# Designing a minibinder against histone acetyltransferase HPA2

The target is histone acetyltransferase HPA2 from Thiohalobacter thiocyanaticus.

Target sequence: MRSGVREAVRGDLVHIIELYRQLNPQDSVLTDETAQATFDEIMENHWLHLFVLEDKGRVESTCYLSCTPNLTRSARPFGVIENVVTDEQSRGRGFGKRVVKHALDVAWGHSCYKVMLLTGSKKDTTHDFYRSCGLSGNKKRGYVMYYDTSEIQR

Starting minibinder: MSAREYIEEEFGKMERQQIYNLGVVKELPKMMLPTFEHNLLKKGRAILRKVVKDNPGMDRAELEAMVDKAREEVFERFKTLFFEELERRARQ

Here is the predicted structure of the unmutated complex.
Amino acid sequence: MRSGVREAVRGDLVHIIELYRQLNPQDSVLTDETAQATFDEIMENHWLHLFVLEDKGRVESTCYLSCTPNLTRSARPFGVIENVVTDEQSRGRGFGKRVVKHALDVAWGHSCYKVMLLTGSKKDTTHDFYRSCGLSGNKKRGYVMYYDTSEIQR
Amino acid sequence: MSAREYIEEEFGKMERQQIYNLGVVKELPKMMLPTFEHNLLKKGRAILRKVVKDNPGMDRAELEAMVDKAREEVFERFKTLFFEELERRARQ
């Protein structure tokens, strides 16, 4: 029996989308064609990394790392982590921490000089989680603008 | 540009960038080698798609072998440099 973090493969896509529905239940449903085309774009781009944690044959947690080429800091890229979600029935088992820490390690392997993420969550448990991964919540101030204002920030 | 020249130039760009990266990081990341290997695999898939499209008269299996060979050579050259740099830093 193995549990581990790895890059996603095509067979994971349906499970990743199911996890994303837990993260953003208000999102429109993707067509299979759009989902597969977007997944293929990610898989062919070495700056982009979609990770899954697989436990007992099930995809339990995921996160998405993008690394961005950069002209400052001796041309070292920077990373952004998005879409961190662990299946609600599997939370509290360290799965999310493992997937985020793997993404951090991959970003360092890319020679990134920093990794950032934003969270809209006000919950102490969410912030404690990211601090436990080694991220700081007090080094930057986040600003966001949504193009479609019908999206109500929760 | 021939298929071979395109393949070698695209992997060459990645090699030169990675050698530069080796020189600018203050501490060698533990995932530097496996990340580079994976990134080369991703780039190889994109290269193969393009050379197959651009060279319809050439055998796909031959093009794939050319991509695999160039990718492996770049990784092995970088791996050598990586361990040389690791040893050099261990002496400081």

All structures and outcomes here are computed predictions, with no measurement of binding behind them.

Step 1. Changing the binder's Met32 to His, Lys42 to Arg and Arg49 to Met, all in its second helix, gives a design that ranks far worse than the starting one, which remains the baseline. In the baseline, Met32 grazes target Gly109 and Ser111, Lys42 hydrogen-bonds to the backbone of target Ile42, Asn45 and Leu48, and Arg49 forms a salt bridge with target Glu44. The variant cannot be placed reliably on the target, so its contacts are unknown and no single substitution can be blamed.

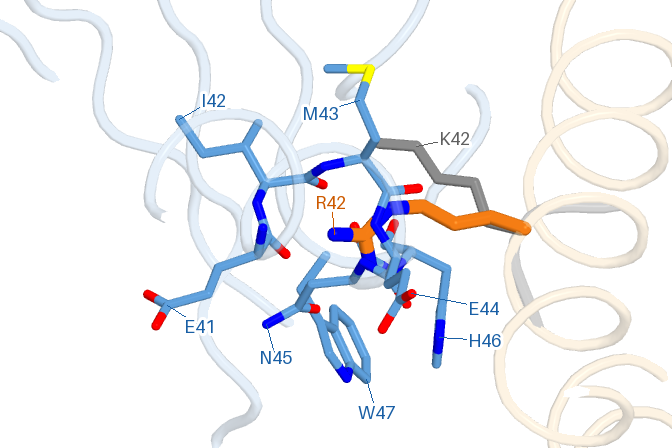
Lys42 to Arg, overlaid on the earlier design's pose near target Ile42 to Trp47, with the old side chain gray, the new one orange and target residues blue. These views use one predicted model apiece and draw its polar contacts as dashes; the discussion ignores those that don't recur across predictions.

Step 2. With Tyr20 to Gln in the first helix and Pro29 to Phe in the following loop, the binder ranks far worse. Tyr20 had rested against target Ser74 and hydrogen-bonded to its backbone, while Pro29 lay against target Trp108 and Gly109. Losing the aromatic ring or the proline's rigidity could matter, but the variant's position is too uncertain to tell.

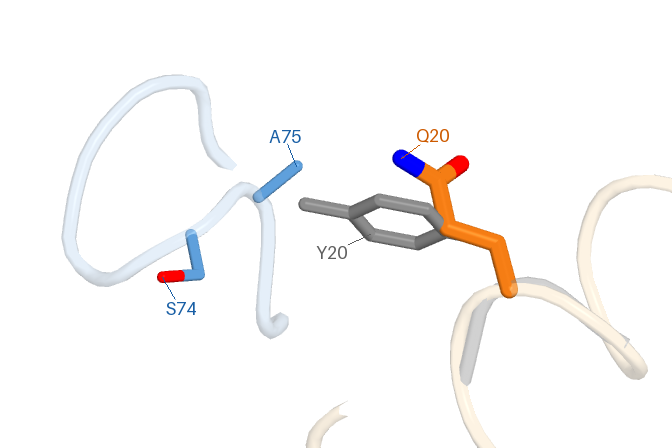
Tyr20 to Gln, overlaid on the earlier design's pose beside target Ser74 and Ala75.

Step 3. The single binder substitution Lys42 to Phe ranks far worse. The ring lies against target Met43 through His46 but cannot make the lysine's backbone hydrogen bonds. Other contacts disappear too, including the hydrogen bond from binder His38 to target Glu7. This site, where a target helix ends in a loop, probably favors a charged amino group that can meet exposed backbone carbonyls.

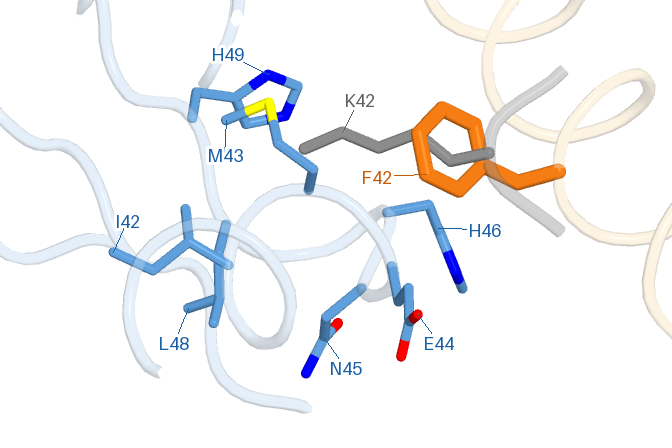
Lys42 to Phe, with target Ile42, Met43, Asn45, His46 and Leu48.

Step 4. Lys30 to Arg in the binder's loop, combined with Thr35 to Ile and Asn39 to Gly in its second helix, ranks far worse. Arg30 keeps the salt bridge to target Asp105, and Ile35 adds contact with target Val106. Gly39, however, loses the hydrogen bond to target His110 and almost all contact with His46, and binder Lys42 loses its bond to target Ile42. Glycine may loosen the helix, though its effect is not isolated.

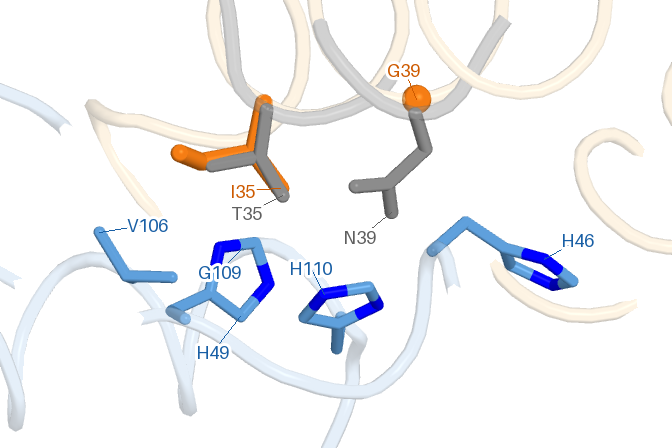
Thr35 to Ile and Asn39 to Gly, with target His46, Val106, Gly109 and His110.

Step 5. When the binder carries Lys42 to Arg and Arg49 to Met, it ranks far worse. Arg42 gains a salt bridge to target Glu7 and still bonds to the target backbone, though at Met43 in place of Ile42. Met49 gives up the salt bridge to target Glu44 and finds no other partner. Either change could be responsible. Unlike the variant in step 1, this one can be placed on the target, suggesting that His32 added to the disruption there.

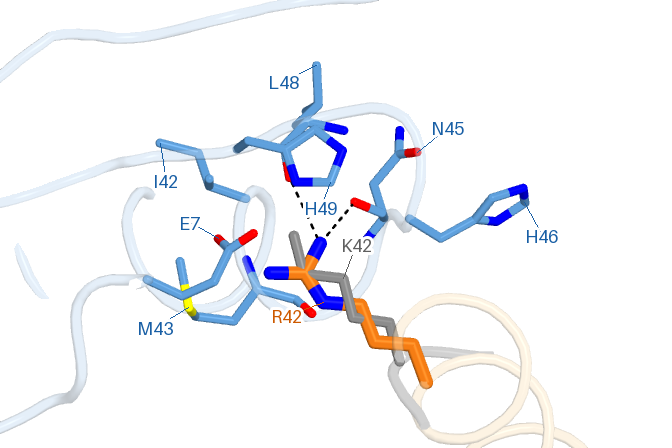
Lys42 to Arg, with target Glu7, Ile42, Met43, Asn45 and Leu48.

Step 6. Lys30 to Leu, in the binder's loop, ranks worse. The lysine lay against target Asp105 and paired with its negative charge, whereas leucine makes no lasting contact with the target. The lost salt bridge is the likely cost, since a hydrocarbon side chain offers little to a carboxylate.

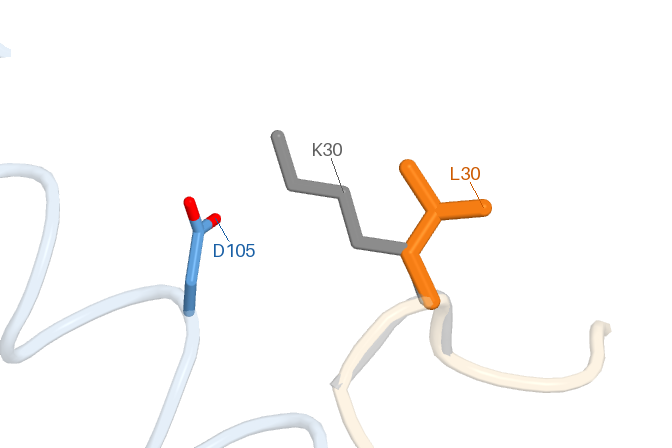
Lys30 to Leu, beside target Asp105.

Step 7. Changing Asn21 to Tyr in the binder's first helix makes the design rank better, and it becomes the baseline. Asparagine reached only target Ser111, while tyrosine also lies against Pro77 in a neighboring target loop. Aromatic rings pair well with proline, and this added surface plausibly outweighs the loss of contact between binder Val25 and target Ser111.

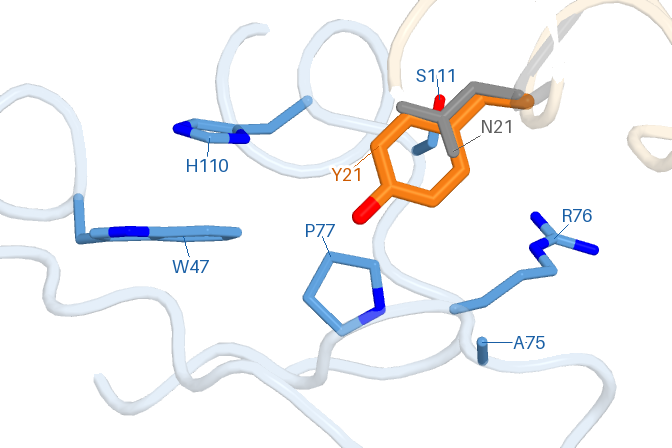
Asn21 to Tyr, with target Ala75, Arg76, Pro77 and Ser111.

Step 8. The binder with Lys42 to Leu ranks far worse than the new baseline. Leucine touches only target His46 and makes none of the backbone hydrogen bonds. Along the same helix, binder His38 and Asn39 lose their bonds to target Glu7 and His110. Gains elsewhere, including a bond from binder Tyr21 to the backbone of target Ala75, do not compensate. As with phenylalanine, a nonpolar side chain seems ill suited to this polar site.

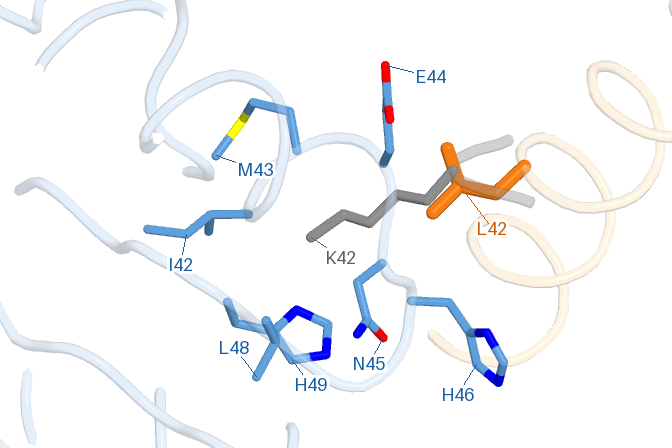
Lys42 to Leu, with target Ile42, Asn45, His46 and Leu48.

Step 9. Together, the binder substitutions Pro29 to Phe, Asn39 to Ser and Arg49 to His rank far worse. The original residues met the target at Trp108 and Gly109, at His46 and His110, and at Glu44, respectively. No dependable arrangement emerges for the variant. Phe29 also appeared in step 2, which casts suspicion on it without settling the cause.

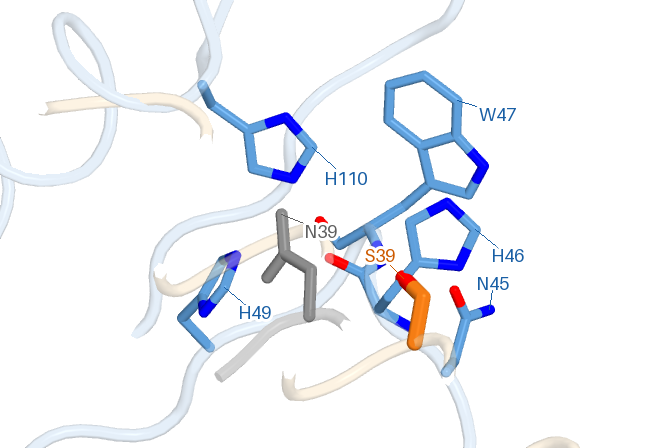
Asn39 to Ser, overlaid on the earlier design's pose near target His46 and His110.

Step 10. Gly12 to Gln in the binder's first helix and Lys43 to Asp in its second yield a design that ranks worse. Position 12 stays clear of the target. Lys43 only brushed target His46, whereas Asp43 hydrogen-bonds to both its side chain and its backbone, and binder Lys42 gains a salt bridge to target Glu7. These added contacts do not explain the decline.

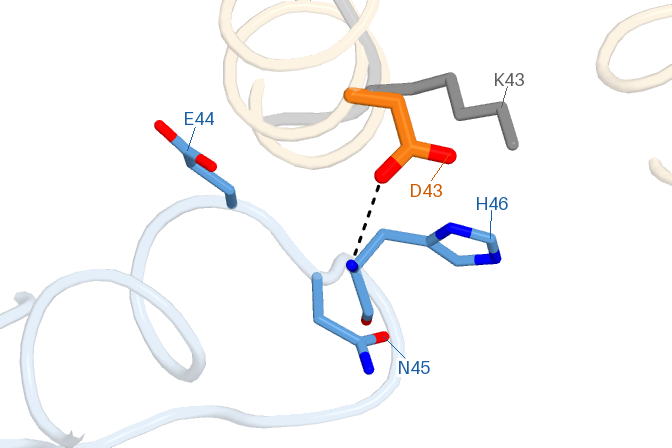
Lys43 to Asp, with target Glu44, Asn45 and His46.

Step 11. With Gln17 to Arg in the first helix, and Asn39 to Ser and Ala46 to Gly in the second, the binder ranks better, and all three are carried into the baseline. Arg17, like the glutamine, only skims target Trp47. Ser39 stays against target His46 but loses the bond to His110, and Gly46 drops a faint contact with target Glu44. Binder His38 and Arg45 also lose hydrogen bonds, to target Glu7 and Met43. Meanwhile, binder Tyr21 settles against target Ala75 and Arg76 and bonds to the Ala75 backbone. That closer fit may explain the gain, but it cannot be traced to any one substitution.

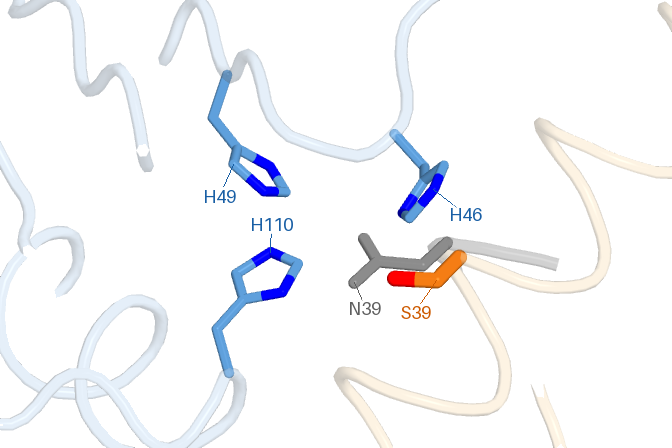
Asn39 to Ser, with target His46, His49 and His110.

Step 12. The combination of Arg17 to Tyr, Ser39 to His and Arg49 to Met in the binder ranks far worse. Tyr17 remains at the fringe of target Trp47, and His39 adds a hydrogen bond to target His46. However, Met49 forfeits the salt bridge to target Glu44, and binder Lys42 loses its hold on target Ile42 and Met43. The larger His39 may displace the lysine, although the missing charge at position 49 could matter as much.

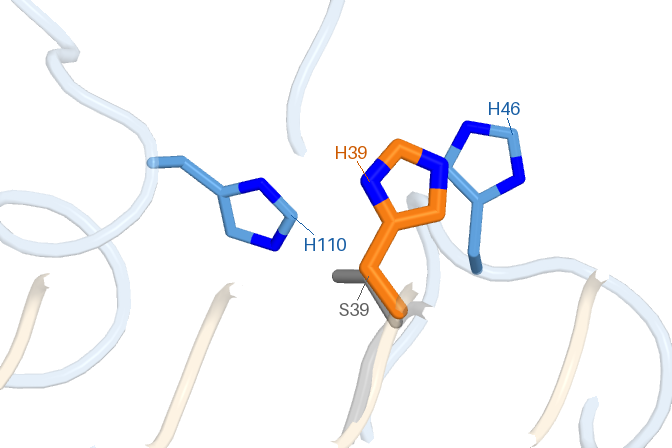
Ser39 to His, with target His46 and His110.

Step 13. Changing the binder's Pro29 to Glu and Lys43 to Asp leaves it ranking far worse. In the baseline, Pro29 sits against target Trp108 and Gly109, and Lys43 has no persistent partner. The variant's placement is unreliable, so new contacts cannot be read. Like phenylalanine before it, glutamate removes a ring that constrains the backbone, which may unsettle the loop.

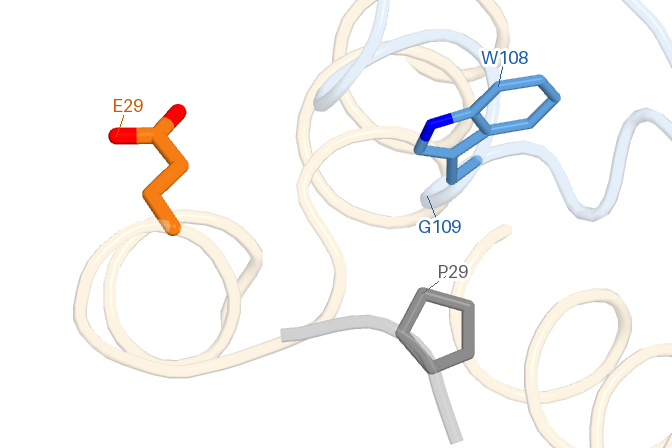
Pro29 to Glu, overlaid on the earlier design's pose beside target Trp108 and Gly109.

Step 14. On its own, Lys43 to Asp in the binder ranks worse. Asp43 again hydrogen-bonds to target His46, and binder Arg45 regains its bond to target Met43, but binder Tyr21 loses contact with target Ala75 and Arg76. The aspartate may shift the binder or bring unwelcome negative charge near target Glu44. Because this decline is milder than in step 13, Glu29 appears to have done further harm there.

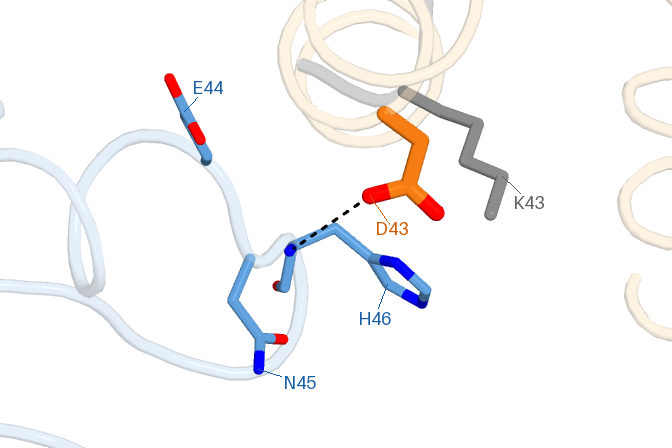
Lys43 to Asp, beside target His46 and the adjoining Asn45 and Glu44.

Step 15. Lys42 to Tyr gives a binder that ranks worse. The ring lies against target Met43 and His46, but its hydroxyl replaces none of the lysine's backbone hydrogen bonds, and binder Pro29 loses contact with target Gly109. Every uncharged replacement tried here has lost those bonds, which supports the inference that the lysine's amino group is what matters.

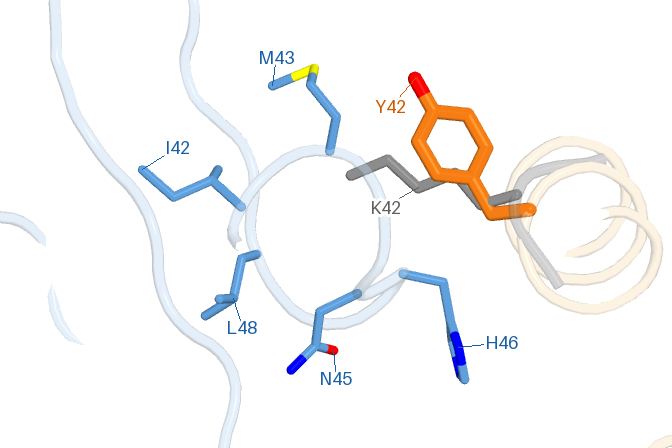
Lys42 to Tyr, with target Ile42, Met43, Asn45, His46 and Leu48.

Step 16. A binder combining Tyr21 to Phe, Met31 to Ile and Lys42 to Tyr ranks far worse. Phe21 keeps the ring contacts but has no hydroxyl and loses the bond to the backbone of target Ala75. In the loop, Ile31 adds target Val106 to its contact with Asp105, while binder Lys30 loses its salt bridge to Asp105. Tyr42 behaves as in step 15, so the steeper decline points to Phe21, Ile31 or both.

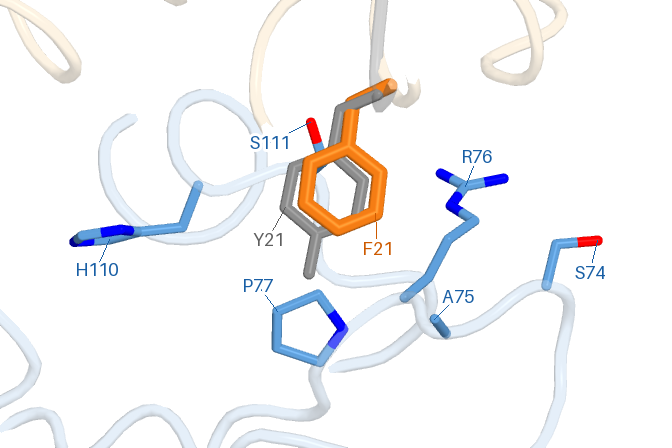
Tyr21 to Phe, with target Ala75, Arg76, Pro77 and Ser111.

Step 17. Met32 to Thr and Thr35 to Val, both in the binder's second helix, produce a design that ranks better and becomes the baseline. Thr32 only grazes target Gly109, giving up the methionine's light contact with Ser111. Valine has threonine's shape with a methyl in place of the hydroxyl, and it adds target Val106 to the contacts with Gly109 and His110. This nonpolar contact may help, but Thr32 could share the credit, and Ile35 also reached Val106 without rescuing the design in step 4.

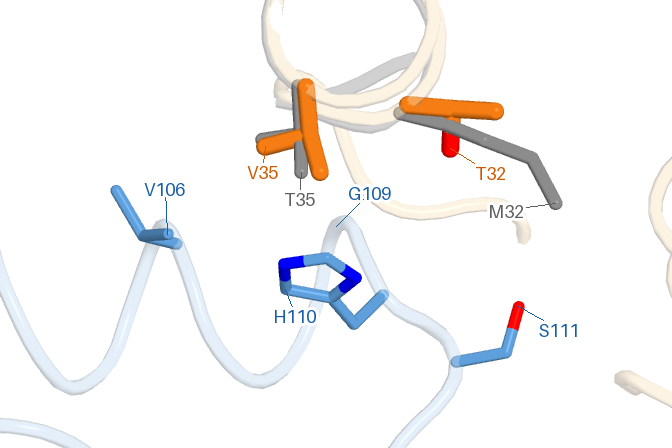
Thr35 to Val and Met32 to Thr, with target Val106, Gly109, His110 and Ser111.

This design is the best overall. It ranks far better than the start, and its interface is predicted with confidence. It carries Gln17 to Arg, Asn21 to Tyr, Met32 to Thr, Thr35 to Val, Asn39 to Ser and Ala46 to Gly.

Final minibinder: MSAREYIEEEFGKMERRQIYYLGVVKELPKMTLPVFEHSLLKKGRGILRKVVKDNPGMDRAELEAMVDKAREEVFERFKTLFFEELERRARQ

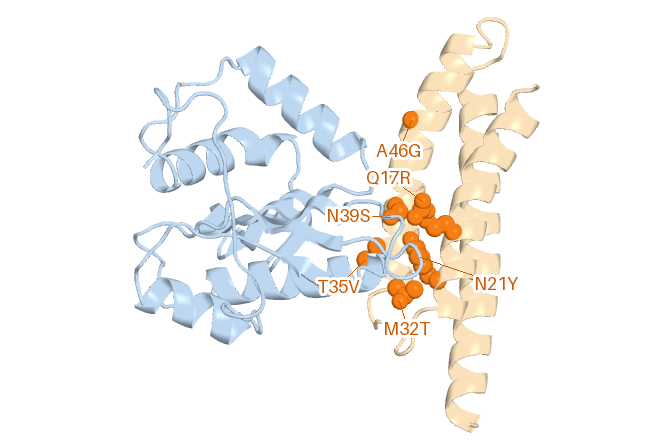
The final complex, with the target pale blue, the binder pale orange and side chains that differ from the start shown as orange spheres.

The predictions favor a binder that holds three parts of this target. At the turn from target Ile42 to Leu48, they favor lysine at binder position 42 to hydrogen-bond to the backbone. Nearby, the best design places a small serine at position 39 and Met14 against target His46, Arg17 against Trp47, and Arg49 opposite Glu44, although none of these was changed alone.

At the target loop from Ser74 to Pro77, the predictions favor tyrosine at binder position 21, which offers both a ring and a hydrogen bond to the backbone. Binder Tyr20 and Val24 cover the adjoining surface. Along the target helix from Asp105 to His110, they favor keeping binder Pro29, with a compact nonpolar valine at position 35. A positive charge at binder position 30 is preferred to leucine, though its salt bridge to target Asp105 is not a steady feature of the final model.

The predictions disfavor nonpolar or aromatic residues at binder position 42 and aspartate at position 43. Replacing binder Pro29 or Arg49 also looks risky, on evidence from combined substitutions only. A new hydrogen bond is not enough to make a design rank better, especially when established contacts loosen elsewhere.